# Side-chain chemistry at the surface of a cyclophilin-like protein

A surface that mixes aromatic rings and leucines with amides, hydroxyls and charges poses a chemical problem: a binder must cover the nonpolar groups while repaying the polar ones for the water it displaces. Such a site spans strands and loops of the target, a cyclophilin-like protein from Bacillales, and is approached here by a helical minibinder of 94 residues. All structures and binding effects described here are computed, and none has been measured in a laboratory.

Target sequence: MIPIHIIVGGSTFTATLNNNETTQALIAQFPMTIQMKELNGLEKYNDLPEELPAASTERPETIHAGEIMSWSGNTLVLFYQTFSNSYGGYVLLGSVDDPSNLAATLGSGHVQVTWSLAE

Starting binder: DEEEEEFLRALVELLRELFERGDEDDAIERLSEFLKENGIPQEHRLQFLRAFLKAFRKFKRKGKSEEEREEIFEEFVEEIKAIIEAMAEEERER

Predicted complex (target, then binder):
């Protein structure tokens, strides 16, 4: 497991990533400060410049607030709501340890987010 | 039914316009508003938006002929029809 920080405004969220080929490719790009775009009131996302390798993708039945995924190879997704899901193409990367204030902190629009290792 | 067909027709007309424009962010906003105005629940709106993004990005790749682009759009419309059919089935089972 790989501890990371997700920094939004003045707030730091701790998160934990799985340790696999996909997450190693992601953290190779850390630290990064990126604009994450709003989608449908459920997630923030950013299209990374490099593809994240993955052996397979998933179609989870429920997505939980705080889950961190990749979609379609290079899209980094941070979900901030829990909902029933019917779409695939996701790879679960990890999750925010305590997502309780995540939605309020991220806000309703596009937001600048810093991703870094927890050191 | 007739209301479902009218919804599909309006949606397809919008989707064709969005595919012909070059702005992904504007397309997402307009599609999201259309779906919301037509009463599509939030979870299903995400399903439509994800399908749209996948097809839109494929459509915009360099090197595609007009025929190839039309095929991408037509395949996407079939996916949209399938989503609508699945929603209709869920509604009948409630």
């Amino acid at each position: 497991m790989i501890p990371i920080h997700i920094i939004v405004g003045g707030s730091t969220f701790t998160a934990t990533l799985n340790n696999n080929e996909t997450t190693q490719a992601l953290i190779a790009q850390f630290p990064m400060t990126i604009q994450m775009k709003e989608l449908n009131g459920l997630e923030k996302y950013n299209d990374l410049p490099e593809e994240l390798p993955a052996a397979s993708t998933e179609r989870p039945e429920t997505i939980h607030a705080g889950e961190i995924m990749s979609w379609s190879g290079n899209t980094l997704v941070l979900f901030y709501q829990t909902f029933s899901n019917s779409y695939g193409g996701y790879v679960l990367l990890g999750s925010v340890d305590d997502p309780s204030n995540l939605a309020a902190t991220l806000g309703s629009g596009h937001v600048q987010v810093t991703w870094s290792l927890a050191e | 039914d007739e209301e479902e067909e009218e919804f599909l027709r309006a949606l397809v007309e919008l989707l064709r316009e969005l595919f012909e424009r070059g702005d992904e962010d504007d397309a997402i906003e307009r599609l999201s508003e259309f779906l919301k105005e037509n009463g599509i629940p939030q979870e299903h709106r995400l399903q439509f938006l994800r399908a749209f993004l996948k097809a839109f990005r494929k459509f915009k790749r360099k090197g595609k002929s007009e025929e190839e682009r039309e095929e991408i759009f037509e395949e996407f419309v079939e996916e949209i029809k399938a989503i609508i059919e699945a929603m209709a089935e869920e509604e009948r089972e409630r």

The binder initially meets the target mainly through helix 3, with some contact from helix 2. Each variant carries a single swap in the binder and is compared with the parent, the best design up to that point.

## 1. Q47→A

Binder Q47, on helix 3, hydrogen-bonds to target S86. Replacing it with alanine is expected to raise affinity, and the variant becomes the parent.

A47 gives up that bond and rests against target Y87. The same tyrosine gains a hydrogen bond from binder K54 and packing from binder E79, while binder L46 loses touch with target N40. The smaller side chain may let the binder settle around the ring.

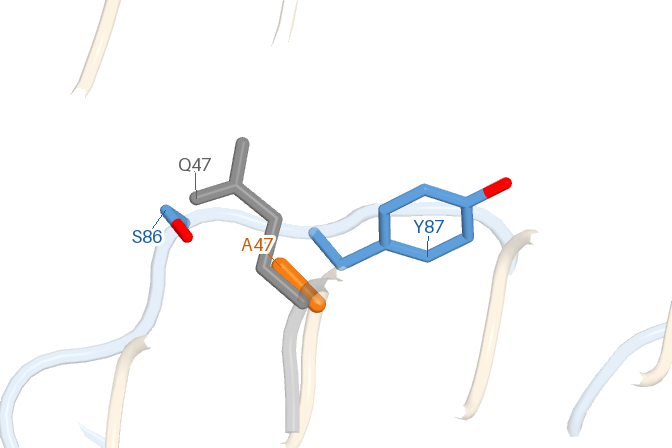
Binder Q47→A beside target S86 and Y87, with the old side chain in gray, the new one in orange and target residues in blue. Throughout, dashed lines are the polar contacts of just the one model drawn; the text goes by what most predictions agree on, which may be fewer bonds.

## 2. E79→D

On binder helix 4, E79 both packs against target Y87 and hydrogen-bonds to it. The computed verdict on aspartate is that it destabilizes binding, and the parent stands.

D79 makes no lasting contact with the target, and binder K54 also loses its bond to Y87. Since the charge is unchanged, the likely problem is reach: aspartate is shorter by a methylene group.

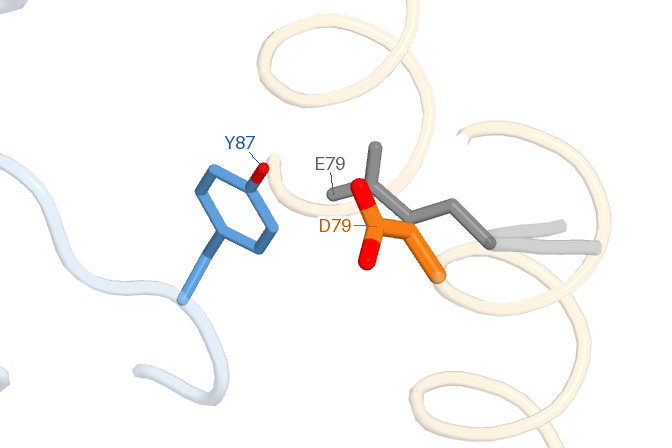
Binder E79→D near target Y87.

## 3. E43→L

Binder E43, on helix 3, lies against target F83. Taken alone, the leucine swap may well make binding much weaker than the parent's, according to the prediction, and it is dropped.

L43 still packs on F83. Binder K54 loses its bond to target Y87, but binder E24, L46 and L53 gain contacts with target Y45, N40 and L39, respectively. These shifts do not explain so large a penalty.

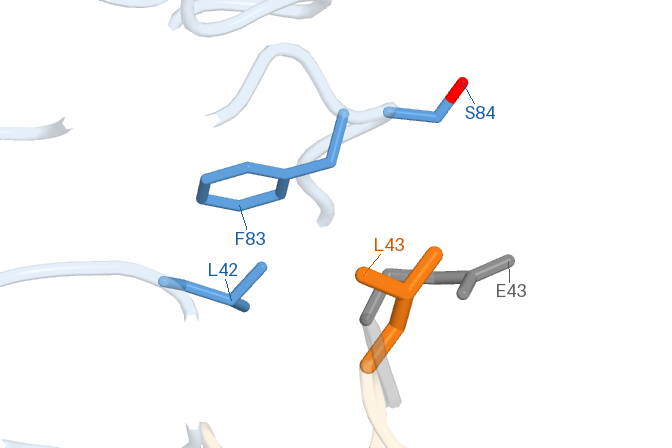
Binder E43→L with target L42, F83 and S84.

## 4. L46→F

Binder L46, also on helix 3, sits among target L39, L42 and F83. The phenylalanine variant is classed as strongly affinity-reducing in the model and is rejected.

F46 keeps those neighbors and extends to target E43, F79 and Y90. However, binder R45 loses its hydrogen bond to target N40, and binder K54 and E79 lose contacts with target Y87. The ring probably takes up enough room to displace the surrounding interface.

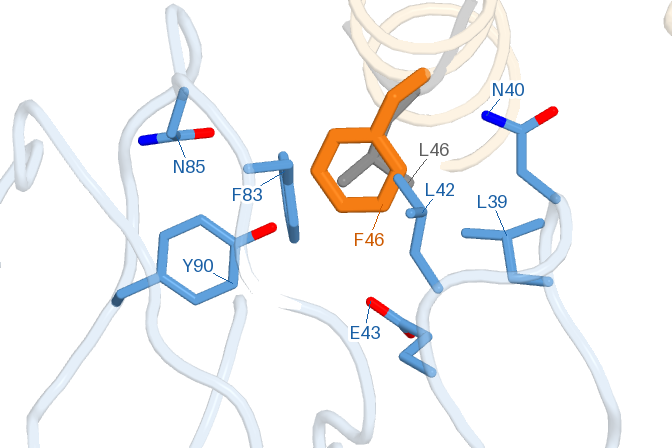
Binder L46→F among target L39, N40, L42, E43, F83 and Y90.

## 5. E79→I

This swap puts a branched hydrocarbon in place of binder E79, which packs and hydrogen-bonds with target Y87. The variant is predicted to bind far more loosely than the parent, which is retained.

I79 finds no steady partner. Binder R50 and A51 stop packing on Y87, and binder I28 leaves target L39. New contacts elsewhere, including a bond from binder H44 to Y87, evidently do not compensate. With the aspartate result, this suggests that the position needs both length and a polar tip.

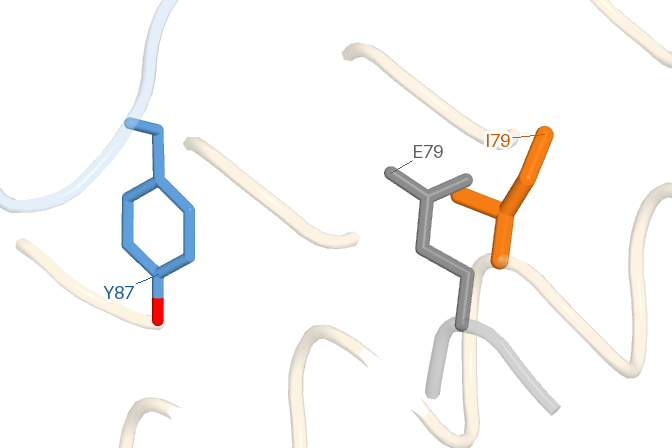
Binder E79→I near target Y87.

## 6. L46→R

Arginine replaces binder L46 in its nonpolar setting of target L39, L42 and F83. The swap is expected to lower affinity sharply and is not kept.

The complex cannot be modelled with confidence, so no new contacts can be assigned. A long, charged side chain is plausibly hard to accommodate here.

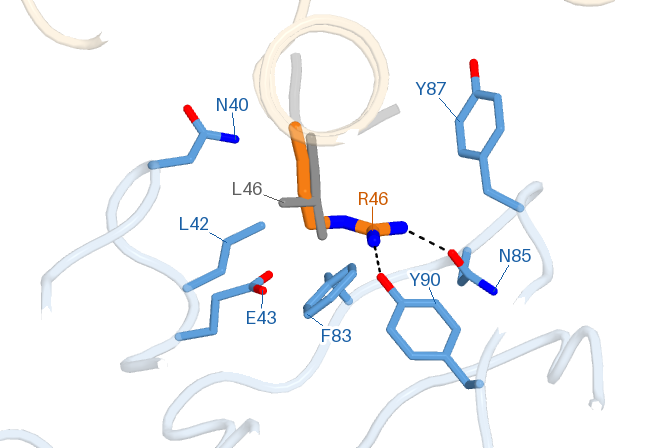
Binder L46→R with target N40, L42, E43, F83, Y87 and Y90.

## 7. R45→Q

Binder R45, on helix 3, hydrogen-bonds to N40 in a target loop. Glutamine is predicted to destabilize binding, so arginine stays.

Q45 only grazes N40. Although an amide can form hydrogen bonds, this shorter side chain apparently cannot deliver one where arginine does.

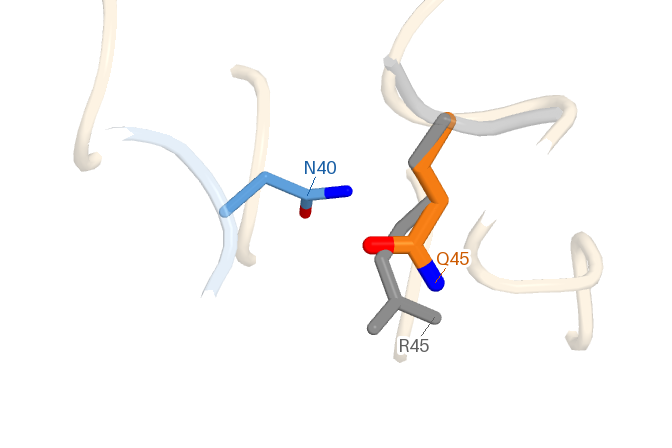
Binder R45→Q beside target N40.

## 8. A51→E

The methyl group of binder A51, on helix 3, lies against target Y87. On its own, the glutamate swap may well give a binder much weaker than the parent, as modelled, and it is discarded.

E51 merely brushes target W71. Binder I28, L53 and R57 lose contacts with target L39, W71 and T75, respectively. Such scattered losses suggest that the added bulk or charge shifts the binder as a whole.

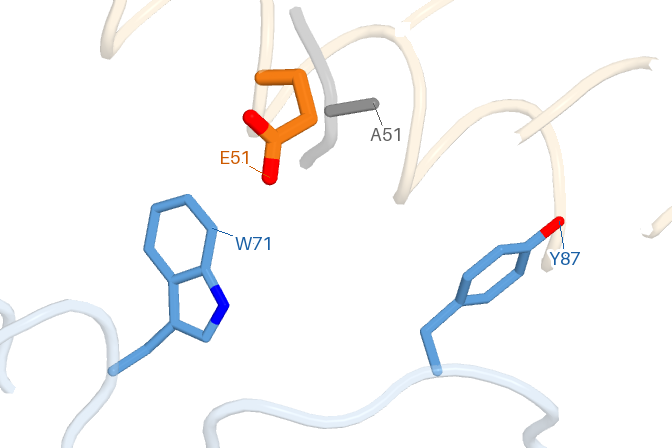
Binder A51→E with target W71 and Y87.

## 9. L46→W

Tryptophan takes the place of binder L46 against target L39, L42 and F83. The prediction classes this variant as strongly affinity-reducing, and the parent is unchanged.

No reliable bound arrangement emerges. Phenylalanine, arginine and tryptophan differ chemically but are all larger than leucine, which points to limited space.

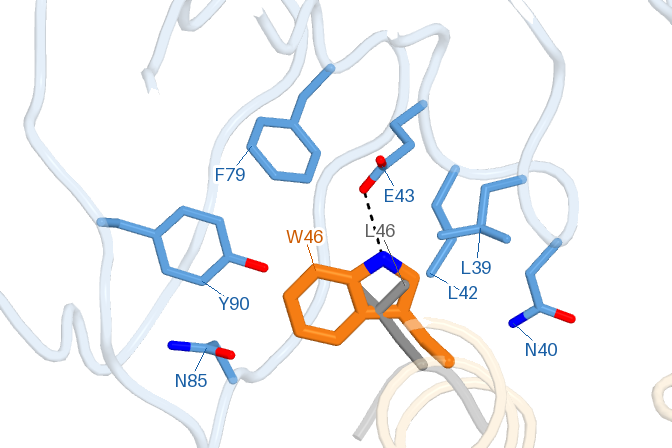
Binder L46→W among target L39, N40, L42, E43, F79 and Y90.

## 10. K54→T

Binder K54, on helix 3, lies along target W71 and hydrogen-bonds to target Y87. With threonine, the modelled binder is likely looser than the parent, and lysine is retained.

T54 has only marginal contact with either ring. Lysine offers a hydrocarbon stem for packing and an amine for bonding, and threonine seems too short to do either job.

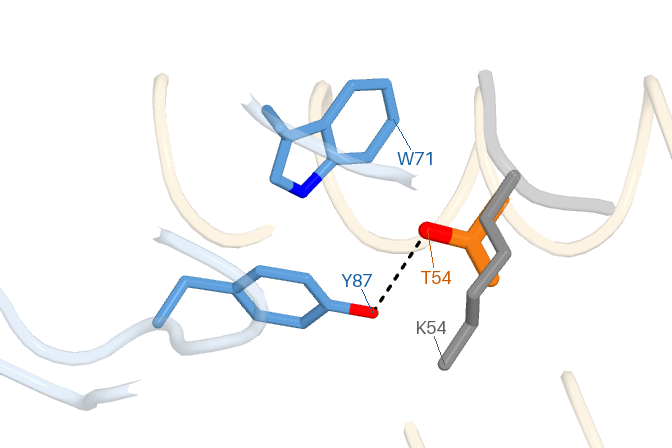
Binder K54→T with target W71 and Y87.

## 11. E43→K

This swap reverses the charge of binder E43, which packs against target F83. It is expected to lower affinity and is not carried forward.

K43 leaves F83 and just skims target S84. Binder L53 gains packing on target L39, while binder K54 loses its bond to target Y87. Glutamate outperforms both lysine and leucine, so its negative charge may matter, although no charged partner is evident.

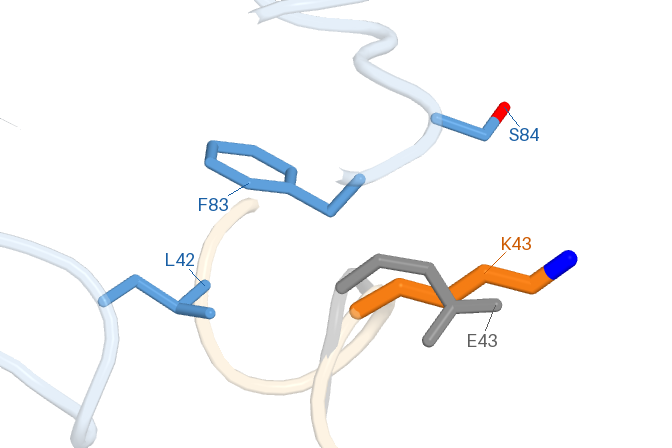
Binder E43→K with target L42, F83 and S84.

## 12. L46→Q

Glutamine introduces a neutral amide where binder L46 touches target L39, L42 and F83. The computed verdict is that it stabilizes binding, and this variant, which also carries A47, becomes the parent.

Q46 still packs on L42 and F83 and now hydrogen-bonds to target N40 and E43. Binder L53 takes up contact with L39, though binder K54 loses its bond to target Y87. Glutamine appears slim enough to fit where the larger residues do not, while satisfying polar groups that leucine cannot.

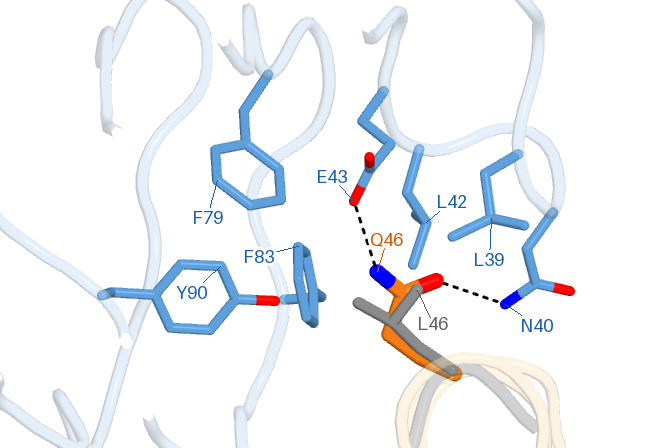
Binder L46→Q among target L39, N40, L42, E43, F83 and Y90.

## 13. L49→K

Binder L49, on helix 3, covers target L39 and N40. Taken alone, the lysine variant may well bind far less tightly than the parent, by prediction, and it is set aside.

K49 keeps both contacts and adds a hydrogen bond to N40. Binder R45 loses its own bond to that asparagine, and binder D25 stops packing on target K37. Lysine may simply displace arginine as a partner, at the cost of placing a charge beside nonpolar L39.

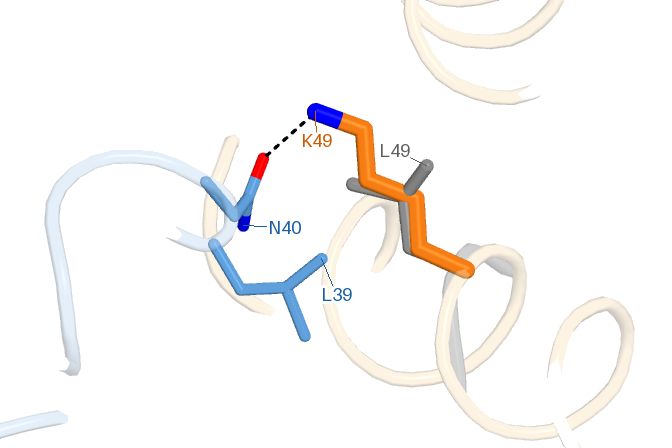
Binder L49→K beside target L39 and N40.

## 14. D26→E

Binder D26, on helix 2, has no persistent contact with the target. Glutamate is classed as roughly affinity-neutral in the model, and the parent stays.

E26 likewise has no steady partner, and neighboring binder D25 loses its packing on target K37 without evident cost. A conservative swap away from the contact surface probably has little to alter.

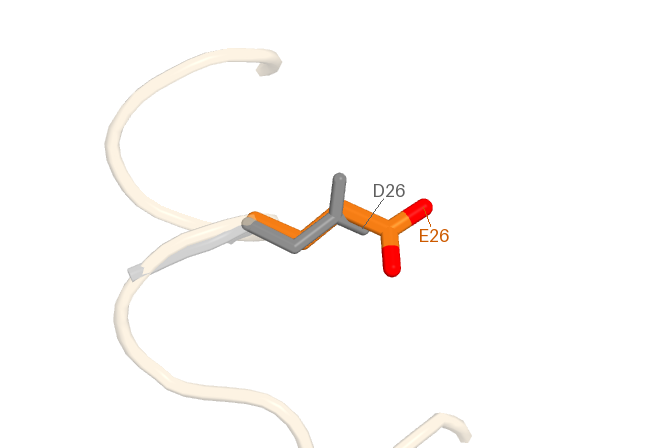
Binder D26→E, with no target residue close enough to be drawn.

## 15. R57→K

Binder R57, on helix 3, forms a salt bridge with target D47 and a hydrogen bond with target T75. The lysine variant is predicted to bind more tightly than the parent and replaces it.

K57 trades those partners for hydrogen bonds to target S72, including its backbone, and N74. Binder K54 regains its bond to target Y87, while binder D25 loses packing on target K37. The compact amine may suit this loop better than a broad guanidinium group, enough to outweigh the lost salt bridge.

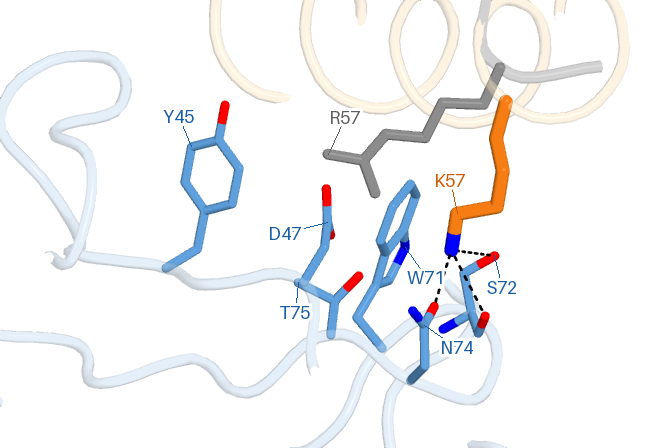
Binder R57→K with target D47, S72, N74 and T75.

## 16. L53→N

Binder L53, on helix 3, packs against both L39 and W71 of the target. Asparagine is expected to lower affinity greatly, so leucine remains.

N53 makes only glancing contact with target Y45 and W71. Binder K54 and K57 also lose their bonds to target Y87 and S72, respectively. Removing this hydrophobic support probably loosens the neighboring turn of helix.

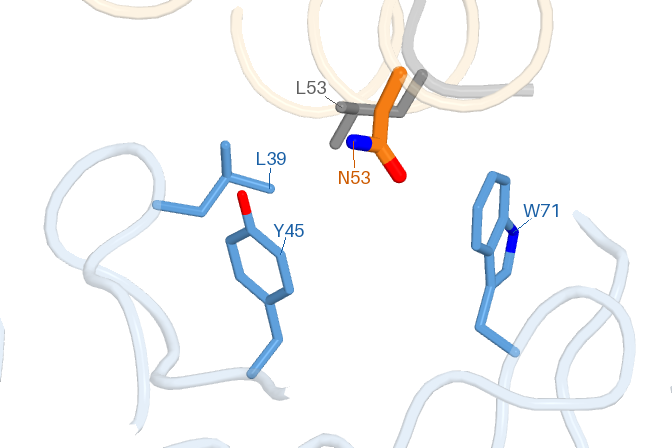
Binder L53→N with target L39, Y45 and W71.

## 17. A51→M

Methionine lengthens the side chain of binder A51, which rests on target Y87. The predicted verdict is strongly destabilizing for binding, and the swap is rejected.

M51 still packs on Y87, but binder K54 loses its bond to that tyrosine and binder E79 disengages from it entirely. Binder E43 gains contact with target S84. Since charged glutamate and nonpolar methionine both fare badly here, size is the likeliest common cause.

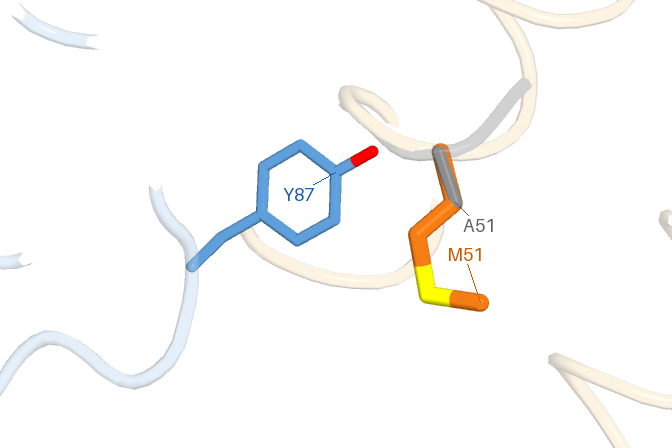
Binder A51→M beside target Y87.

## What the target asks of a binder

The best design combines Q47→A, L46→Q and R57→K. It is predicted to bind far better than the starting design, with a confidently modelled interface.

Final binder: DEEEEEFLRALVELLRELFERGDEDDAIERLSEFLKENGIPQEHRQAFLRAFLKAFKKFKRKGKSEEEREEIFEEFVEEIKAIIEAMAEEERER

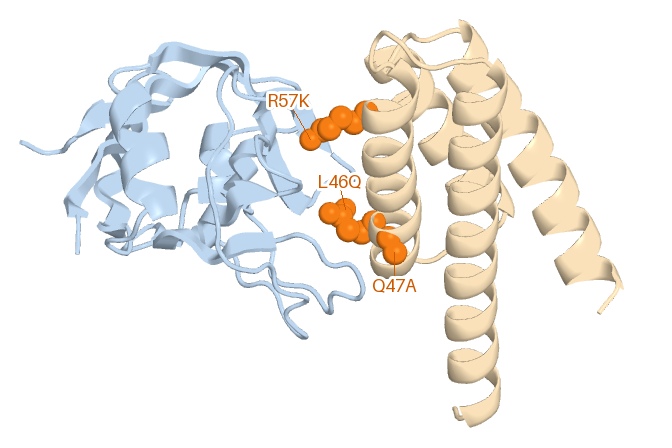
The final complex, with the target in pale blue, the binder in pale orange and the side chains that differ from the start as orange spheres.

The predictions favor an interface carried by binder helix 3, with leucines at 49 and 53 covering target L39 and W71. Around target Y87, they favor small residues at binder positions 47 and 51, together with the long, polar-tipped K54 and E79.

Near target N40, the preferred binder residues are arginine at 45 and glutamine at 46, which combines packing with hydrogen bonding. Lysine is favored at binder position 57, facing the loop of target S72 and N74, and glutamate at binder position 43, for reasons that remain unclear. Binder Q42, which bonds to target N40, and R50, which forms a salt bridge with target E43, also take part but are not varied.

The predictions argue against extra bulk at binder positions 46 and 51, polar replacements for leucines 49 and 53, and shorter side chains at 45, 54 and 79. Throughout, they favor a side chain that fits among its neighbors over one that gains contacts at their expense.